User: Which surface of the DUF7848 domain-containing protein from Actinomycetes does this nanobody cover?

Target: MMRAVIGHVPHKITVHPATVTYGAACLGCTWRIKGKRSAEVVHDACVEHGLASRNGHVQFCTRAQGISYVLRQAPGTREWPRPPKIQVPLADSDRDGLGTTFRDPLATDAAVDEPTHEIVVHQQTVMYGADCLSCTWKAEREEAPERVQDACMAHTGRDMHELFRTVTEGLAYVLPKDRDAPKRTPDTQTSRGRRRRGSLRKRA

Starting binder: QVQLVESGGGLVQAEGSLRLSCLVSGDIFNALYMGWYRQAPGKQREFVARIFVFGSTDYADSVRGRFTISKDNSKKTLYLQMGSLQPEDTAVYYCRLFTFGSYWGQGTQVTVSS

Modelled complex:
């Protein structure tokens, strides 16, 4: 959650988590995946595509997008208004056929070998953007998410438009996993290259 | 090897229209984004428009509403539709493709007469 003061009024911006979707496109062919609620599903699909391709299609563009909203604090109060209601696209895991039939057998197969490959996002290529949902305004694409968030809040301060489609896009590639890396556990251990470099949540 | 070949430049009267094309050849189908830049004599190269692989577009303020970027994936071609052209749009226009590397075309001249 990012906050700013615009015209002496506190603002904050947040993404609505139920609206976030993920996708990817192969750089070497027409293969794409989009509209997924899980980044890991997209990442696994990219690895599978790369391993199955004859020409080693291991380079991808990845995307995350969602609906973000800005709240303005009313003058003379410390309370924030309620978040706006946002129409969430239907995401129905029961409609995948599993809720009316037997459970997916692959969900119970814990003996499946660990993946031999992983997708790695090239952080230096990651760009952030936002489109106003009420007009034609767009934030310039930026390497720092805070600049896009500040631009959205400033737009709200000027035009009182509170809803934005926010997007993150970057380049990624599939690599063999490092066999010597520790197994992934709940987030209490360091892992090779897993943390974002130069976390930007607290930039000036 | 990736090659970018621009075409469609030329001389046009003010308020006229022109469509630039950029043919992408080589072993690449997509990029993070593709775009157009321009350089007028004695000036720095400047951003004009770009389109991301998932369809989002950005425009420089000086061309917003007059220019439209698009791409045809089946033809591997990027377009810039330029309308309401003015003498200050006179420049060499360059196609750019940004992926694991940045690739530029040779440029095409656009001249807008008053």
């Amino acid at each position: 959650m990012m906050r700013a003061v615009i015209g002496h009024v506190p603002h904050k911006i947040t993404v609505h988590p139920a609206t976030v979707t993920y996708g990817a496109a192969c750089l070497g062919c027409t293969w794409r995946i989009k509209g997924k609620r899980s980044a890991e599903v997209v990442h696994d699909a990219c690895v599978e595509h790369g391993l199955a391709s004859r020409n080693g299609h291991v380079q991808f563009c990845t995307r995350a997008q969602g609906i973000s909203y800005v709240l303005r604090q009313a003058p003379g109060t410390r309370e924030w208004p309620r978040p706006p209601k946002i129409q969430v696209p239907l995401a129905d895991s029961d409609r995948d056929g599993l809720g009316t039939t037997f459970r997916d057998p692959l969900a119970t197969d814990a003996a499946v070998d660990e993946p031999t490959h992983e997708i790695v996002v090239h952080q230096q290529t990651v760009m952030y953007g936002a489109d106003c949902l009420s007009c034609t305004w767009k934030a310039e694409r930026e390497e720092a998410p805070e600049r896009v968030q500040d631009a959205c809040m400033a737009h709200t301060g000027r035009d009182m438009h509170e809803l934005f489609r926010t997007v993150t896009e970057g380049l990624a590639y599939v690599l063999p996993k490092d066999r010597d890396a520790p197994k992934r556990t709940p987030d209490t251990q360091t892992s090779r290259g897993r943390r974002r470099r130069g976390s930007l949540r607290k930039r000036a | 090897q990736v090659q970018l070949v621009e075409s469609g430049g030329g001389l046009v009267q003010a308020e006229g229209s022109l469509r630039l094309s950029c043919l992408v050849s080589g072993d690449i189908f997509n990029a993070l984004y593709m775009g157009w830049y321009r350089q007028a004599p004695g000036k720095q190269r400047e951003f004009v428009a770009r389109i991301f692989v998932f369809g989002s577009t950005d425009y420089a303020d000086s061309v917003r509403g007059r220019f439209t970027i698009s791409k045809d994936n089946s033809k591997k071609t990027l377009y810039l539709q330029m309308g309401s052209l003015q003498p200050e749009d006179t420049a060499v226009y360059y196609c750019r493709l940004f992926t694991f590397g940045s690739y530029w075309g040779q440029g095409t001249q656009v001249t807008v007469s008053s």

Expert: It covers several strands and their neighbouring loops. CDR1 follows the target's Leu27 loop, CDR2 reaches from target Ala24 and Cys61 to Lys138 and Arg141, and CDR3 lies around target Leu171. Numbering is sequential along each chain, not by an antibody scheme. All structures and binding effects here come from computation, not measurement.

User: Binder Phe54 rests on target Ala24, Ala25, Cys61 and Arg63. Does Phe54Leu weaken the interaction?

Expert: Yes, it is predicted to. Leucine keeps those neighbours and adds a backbone hydrogen bond to target Arg63, but probably covers the patch less well than a flat ring. The starting design remains the incumbent, the best so far.

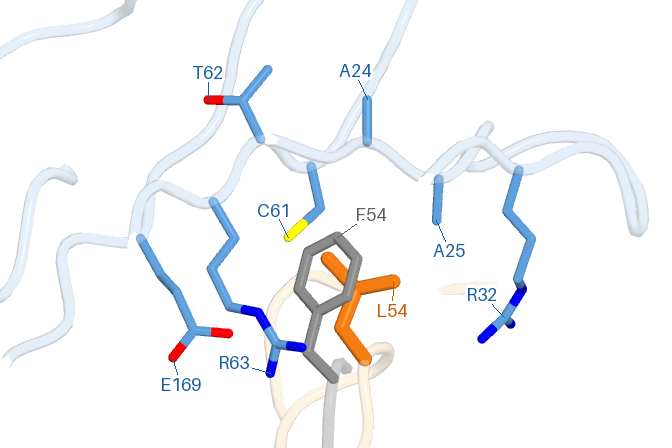
Phe54Leu by target Ala24, Ala25, Cys61 and Arg63, with the old side chain gray, the new one orange and target residues blue. Here and below, any dashes link polar atoms that lie close in one sampled model; some don't hold up in repeat predictions, and the text doesn't count them.

User: Binder Asp58 grazes target Arg141. Does the Asp58Glu variant bind more tightly than the incumbent?

Expert: No, about as tightly in the prediction. The longer glutamate lies against target Arg141 and hydrogen-bonds to its backbone, without evident benefit. The incumbent stays.

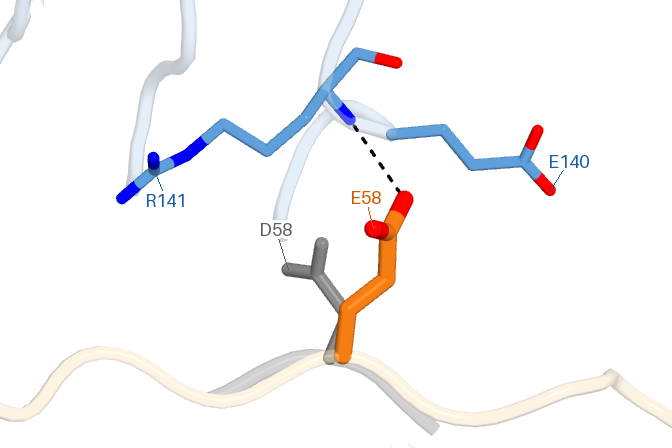
Asp58Glu by target Glu140 and Arg141.

User: Binder Ser56 hydrogen-bonds to target Arg141, and binder Thr99 skims target Leu27 and Leu171. Does Ser56Tyr+Thr99Asp strengthen binding?

Expert: No, predicted binding gets far weaker, with no reliable placement of the binder. Tyrosine may crowd the arginine, or aspartate may sit badly beside the leucines. The effects cannot be separated, and both edits are dropped.

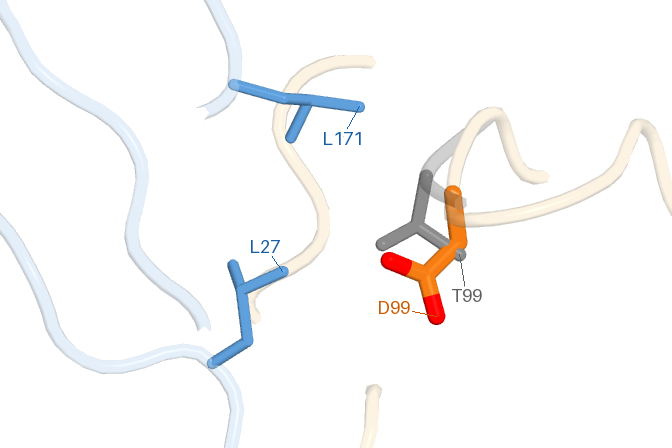
Thr99Asp overlaid on the incumbent's pose, by target Leu27 and Leu171.

User: Binder Phe29 lies on target Gly28, Cys29 and Thr30, with a backbone hydrogen bond to target Leu27. Binder Ala31 brushes target Leu27 and Cys61. Does the Phe29Ile+Ala31Gly variant bind less well?

Expert: No, it is predicted to bind better and becomes the incumbent. Ile29 keeps the backbone bond but leaves target Thr30, and Gly31 only skims target Leu27. The binder shifts: its Ile28 gains target Gly28, its Leu32 gains target Thr125 and Met127, and its Asn30 loses two hydrogen bonds. Smaller side chains may let CDR1 settle better, though neither edit earns the credit alone.

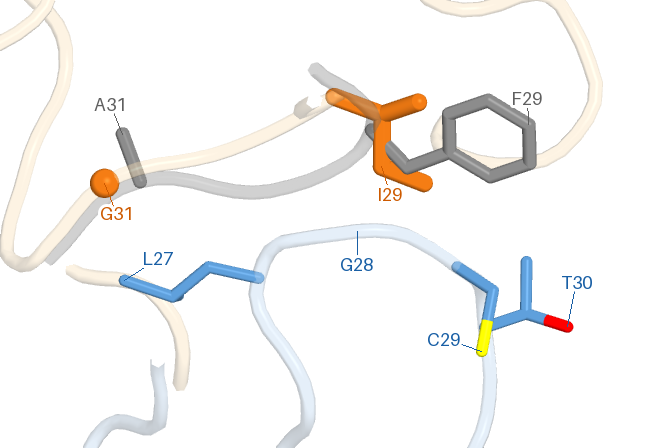
Phe29Ile+Ala31Gly along target Leu27, Gly28, Cys29 and Thr30.

User: Binder Gly31 has just that light contact with target Leu27. Predict the consequence of Gly31Ile for target engagement.

Expert: Probably far weaker engagement, and no dependable binding arrangement emerges. A branched side chain may lack room or distort the loop. Glycine stays.

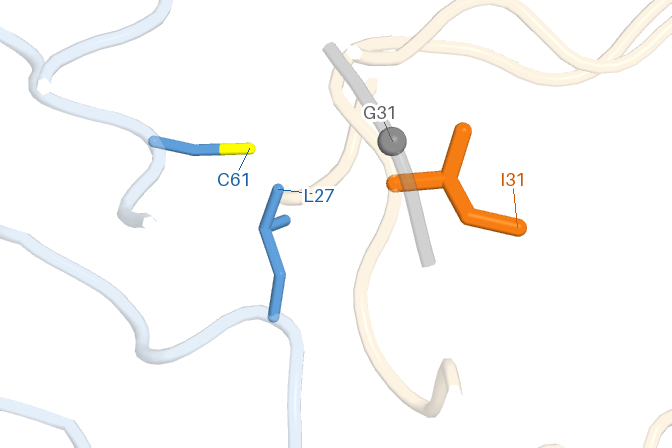
Gly31Ile by target Leu27 and Cys61.

User: Binder Arg50 only grazes target Met127 and Arg141. Does Arg50Asp weaken the interaction?

Expert: Yes, severely in the prediction, which leaves the binder's position uncertain. Such light contacts do not explain that, and an acid might even seem suited to target Arg141. Arg50 may instead support the binder's own structure, and it is retained.

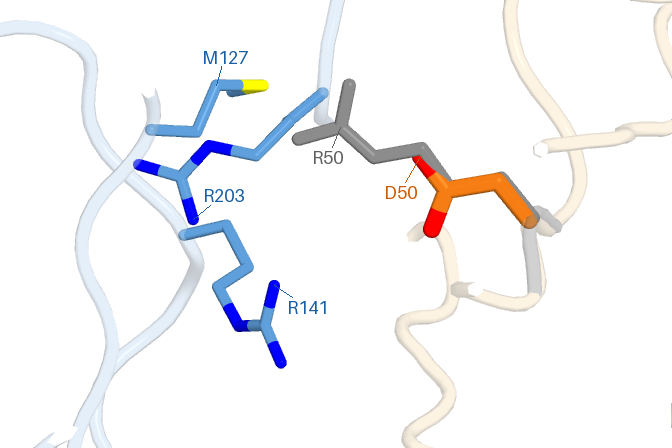
Arg50Asp overlaid on the incumbent's pose, by target Met127 and Arg141.

User: Binder Thr57 hydrogen-bonds to target Lys138 through both backbone and side chain. Does the Thr57Ala variant bind more tightly?

Expert: No, its predicted binding is about equal. The backbone bond survives, and binder Asp58 gains a salt bridge to target Lys138, while binder Arg64 loses one to target Glu140. The hydroxyl looks dispensable, but the incumbent keeps threonine.

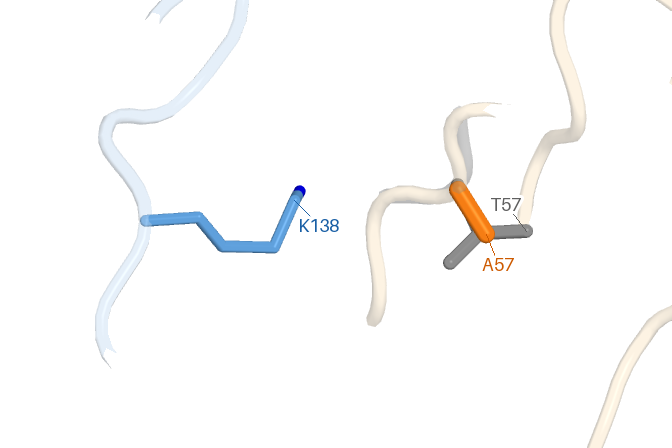
Thr57Ala by target Lys138.

User: Binder Ile29 sits on target Gly28 and Cys29 and bonds to the backbone of target Leu27. Does Ile29Phe strengthen binding?

Expert: No, modelled binding gets weaker. The restored ring reaches target Thr30 again, but binder Ile28 loses target Leu27 and Gly28, and binder Leu32 loses target Thr125. Isoleucine stays and, with Gly31 present, matters in its own right, perhaps by letting its neighbours sit closer.

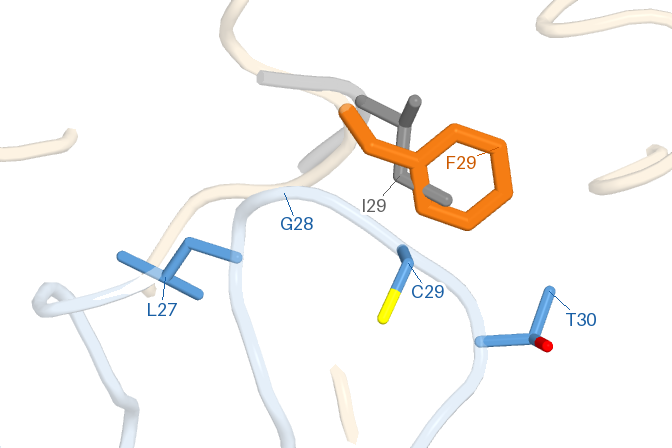
Ile29Phe along target Leu27, Gly28, Cys29 and Thr30.

User: Binder Tyr33 makes slight contact with target Met127. Does the Tyr33Gly variant bind less well?

Expert: Yes, far less well by prediction, with no trustworthy complex. The lost contact seems too small to account for this, so the ring may brace the surrounding binder loops. Tyrosine stays.

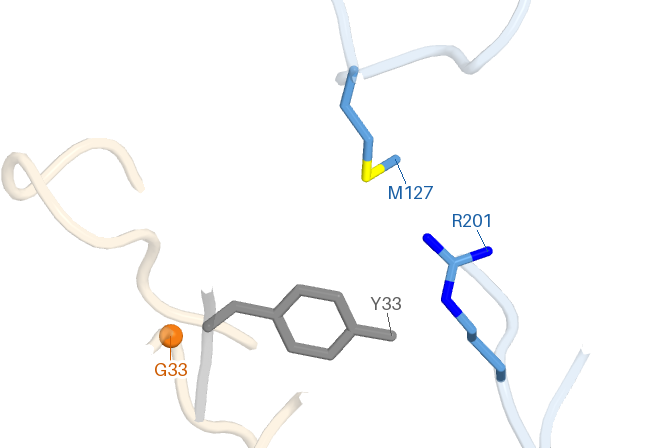
Tyr33Gly overlaid on the incumbent's pose, by target Met127.

User: In the incumbent, binder Phe54 contacts target Ala24, Ala25, Cys61, Arg63 and Glu169. Predict the consequence of Phe54Tyr.

Expert: Probably weaker engagement. Tyrosine hydrogen-bonds to the backbone of target Ala24 but loses target Cys61 and Glu169. Accommodating the hydroxyl may pull the ring from its best position, so phenylalanine stays.

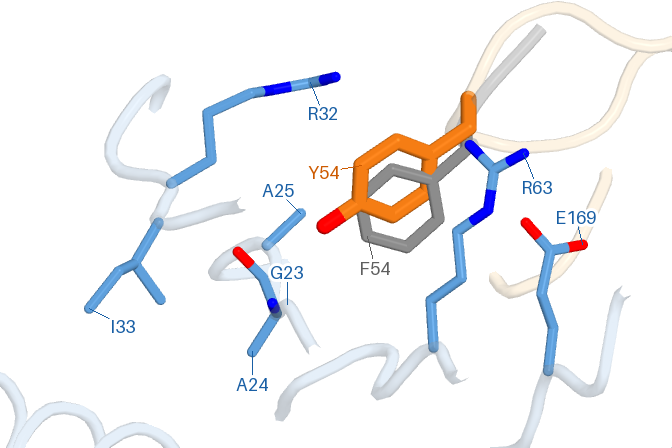
Phe54Tyr by target Ala24, Ala25, Arg63 and Glu169.

User: Binder Phe100 nestles among target Gln59, His122, Leu171, Ala172 and Tyr173. Does Phe100Tyr weaken the interaction?

Expert: No, the predicted interaction is essentially unaffected. Tyrosine keeps target His122, Leu171 and Tyr173, suggesting that either ring supplies the important packing. The incumbent is unchanged.

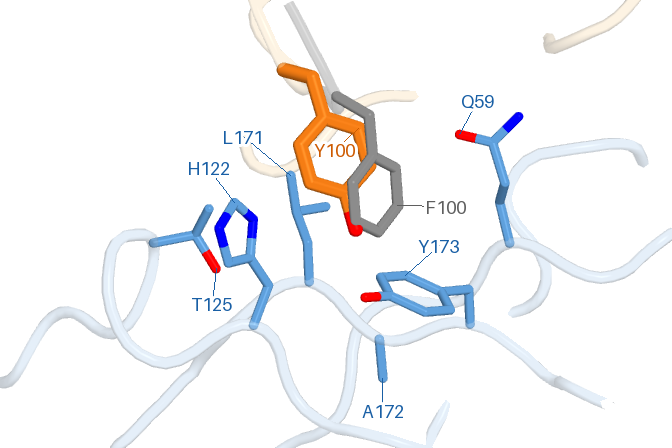
Phe100Tyr among target Gln59, His122, Leu171, Ala172 and Tyr173.

User: Binder Gly31 still skims target Leu27. Does the Gly31Pro variant bind more tightly?

Expert: No, less tightly in the model. Proline brushes target Cys61 instead. Binder Asn30 regains its hydrogen bonds to the backbone of target Cys26 and Cys29, but binder Ile28 and Leu32 lose packing. Together with the isoleucine result, this suggests a need for a small, flexible residue. Glycine stays.

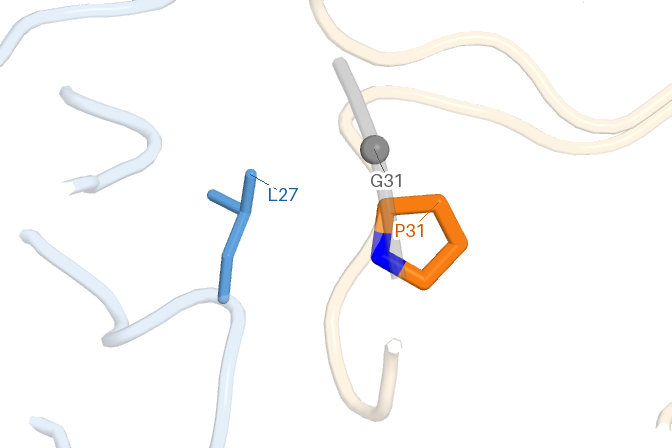
Gly31Pro by target Leu27.

User: Binder Tyr33 still lies at the edge of target Met127. Does Tyr33Leu strengthen binding?

Expert: No, predicted binding gets far weaker, and the binder finds no convincing position. Since leucine fares as poorly as glycine, hydrophobicity alone seems insufficient. The ring or its hydroxyl may be needed, and tyrosine is kept.

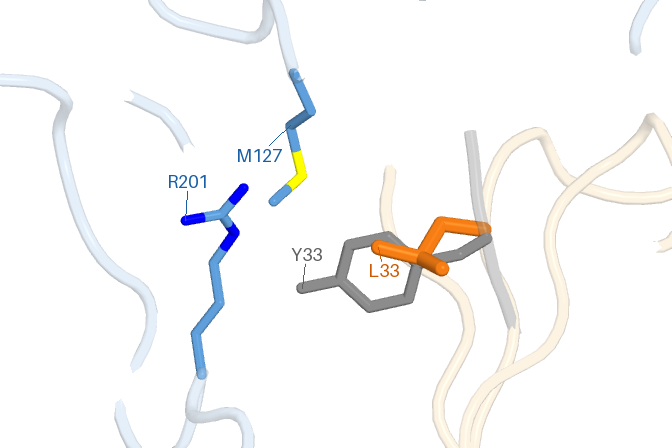
Tyr33Leu overlaid on the incumbent's pose, by target Met127.

User: Binder Asp58 now lightly contacts target Lys138, Glu140 and Arg141. On this incumbent, does the Asp58Glu variant bind less well?

Expert: No, it is predicted to bind better and takes over as incumbent. Glutamate lies against target Glu140 and Arg141 and hydrogen-bonds to the latter's backbone, despite the like charge nearby. That bond also forms on the starting design, where the edit is neutral, so the extra reach may pay off only after the binder's shift.

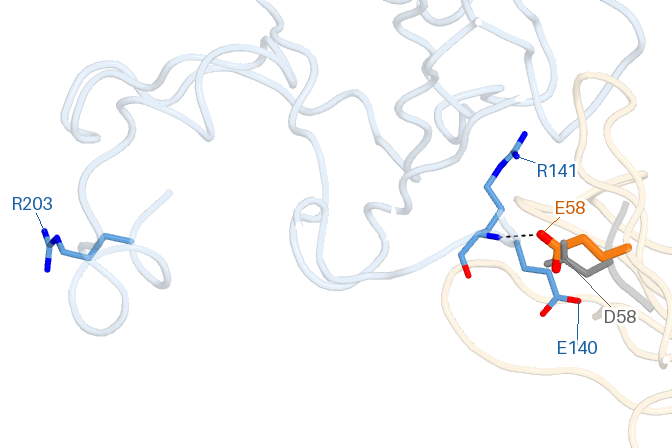
Asp58Glu by target Glu140 and Arg141.

User: Binder Phe98 is only loosely in touch with target Thr125 and Leu171. Predict the consequence of Phe98Lys.

Expert: Probably stronger engagement, making this the incumbent. Lysine has no lasting target contact, so any benefit appears indirect. Binder Asn30 recovers its hydrogen bonds to the backbone of target Cys26 and Cys29 and its packing against target Leu27, while binder Ser56 and Thr99 each lose a hydrogen bond. The contacts leave the cause unclear.

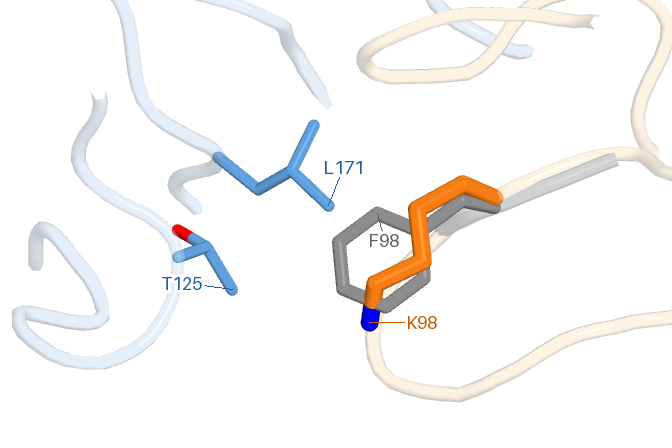
Phe98Lys by target Thr125 and Leu171.

User: Binder Asp27 grazes target Leu27 and Gly28. Does Asp27Gln weaken the interaction?

Expert: No, the modelled interaction is essentially unaffected. Glutamine makes the same faint contacts, so the negative charge seems unnecessary. The incumbent keeps aspartate.

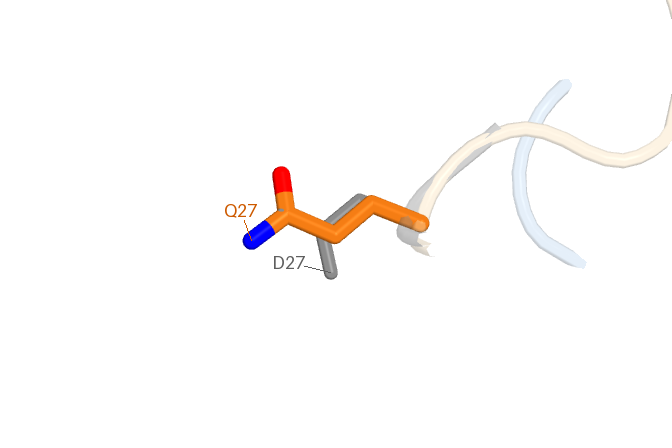
Asp27Gln, with no target residue near enough to be drawn.

User: From that same aspartate beside target Leu27 and Gly28, does the Asp27Leu variant bind more tightly?

Expert: No, far less tightly by prediction, with no well-defined complex. The faint contacts offer no explanation. Given that glutamine is tolerated, a polar side chain may help CDR1 hold its shape. Aspartate stays.

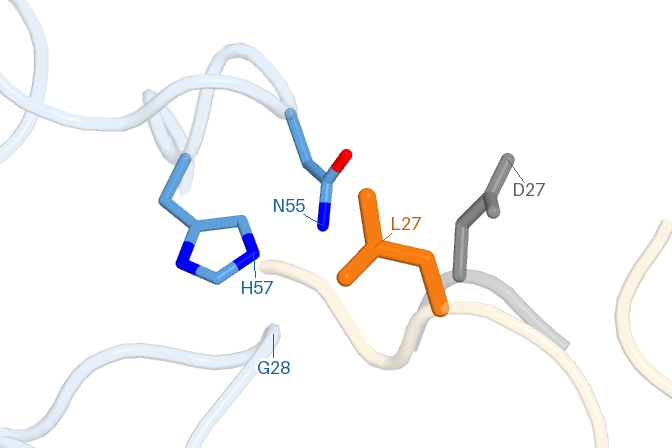
Asp27Leu overlaid on the incumbent's pose, by target Gly28.

User: Binder Phe54 still covers target Ala24, Ala25, Cys61, Arg63 and Glu169. Does Phe54Val strengthen binding?

Expert: No, predicted binding gets far weaker, and the binder cannot be placed reliably. Valine is probably too short to span the patch, consistent with leucine's milder loss. Phenylalanine stays.

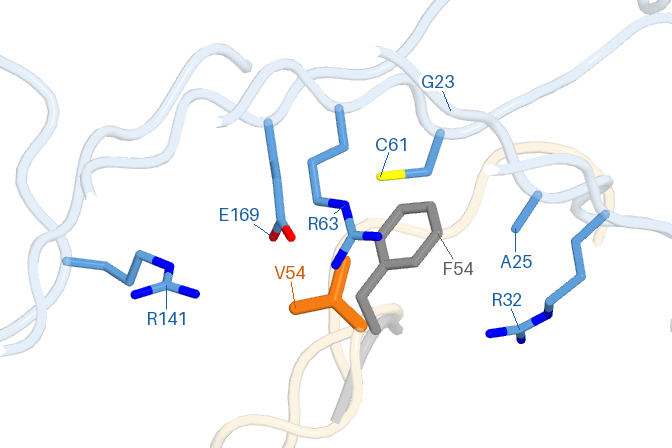
Phe54Val overlaid on the incumbent's pose, by target Ala25, Cys61, Arg63 and Glu169.

User: Which design is best overall?

Expert: The one carrying Phe29Ile+Ala31Gly+Asp58Glu+Phe98Lys. It is predicted to bind far better than the start, with a confidently modelled interface.

Final binder: QVQLVESGGGLVQAEGSLRLSCLVSGDIINGLYMGWYRQAPGKQREFVARIFVFGSTEYADSVRGRFTISKDNSKKTLYLQMGSLQPEDTAVYYCRLKTFGSYWGQGTQVTVSS

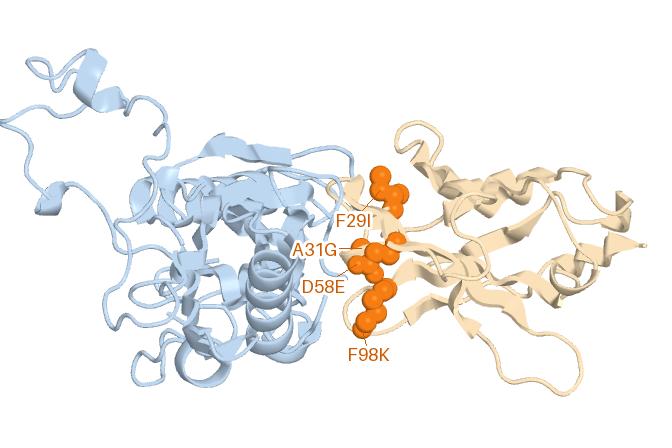
The final complex, with the target pale blue, the binder pale orange and side chains that differ from the start as orange spheres.

User: What does this target want from a binder?

Expert: The predictions favor a CDR1 that hydrogen-bonds to the backbone of the target's Leu27 loop through binder Ile29 and Asn30, with glycine at 31. Binder Leu32 and Phe52 cover target Met127.

They also favor two aromatic anchors: binder Phe54 on the patch around target Ala25, Cys61 and Arg63, and phenylalanine or tyrosine at binder position 100 against target His122, Leu171 and Tyr173. Binder position 57 appears to need only its backbone bond to target Lys138. In this setting, glutamate at binder position 58 suits target Arg141, and lysine beats phenylalanine at 98.

On the binder, the predictions argue against phenylalanine at 29 alongside Gly31, isoleucine or proline at 31, leucine at 27, smaller aliphatic residues or tyrosine at 54, and Ser56Tyr+Thr99Asp together. They also favor keeping binder Tyr33 and Arg50, whose modest target contacts understate the predicted cost of the replacements tried.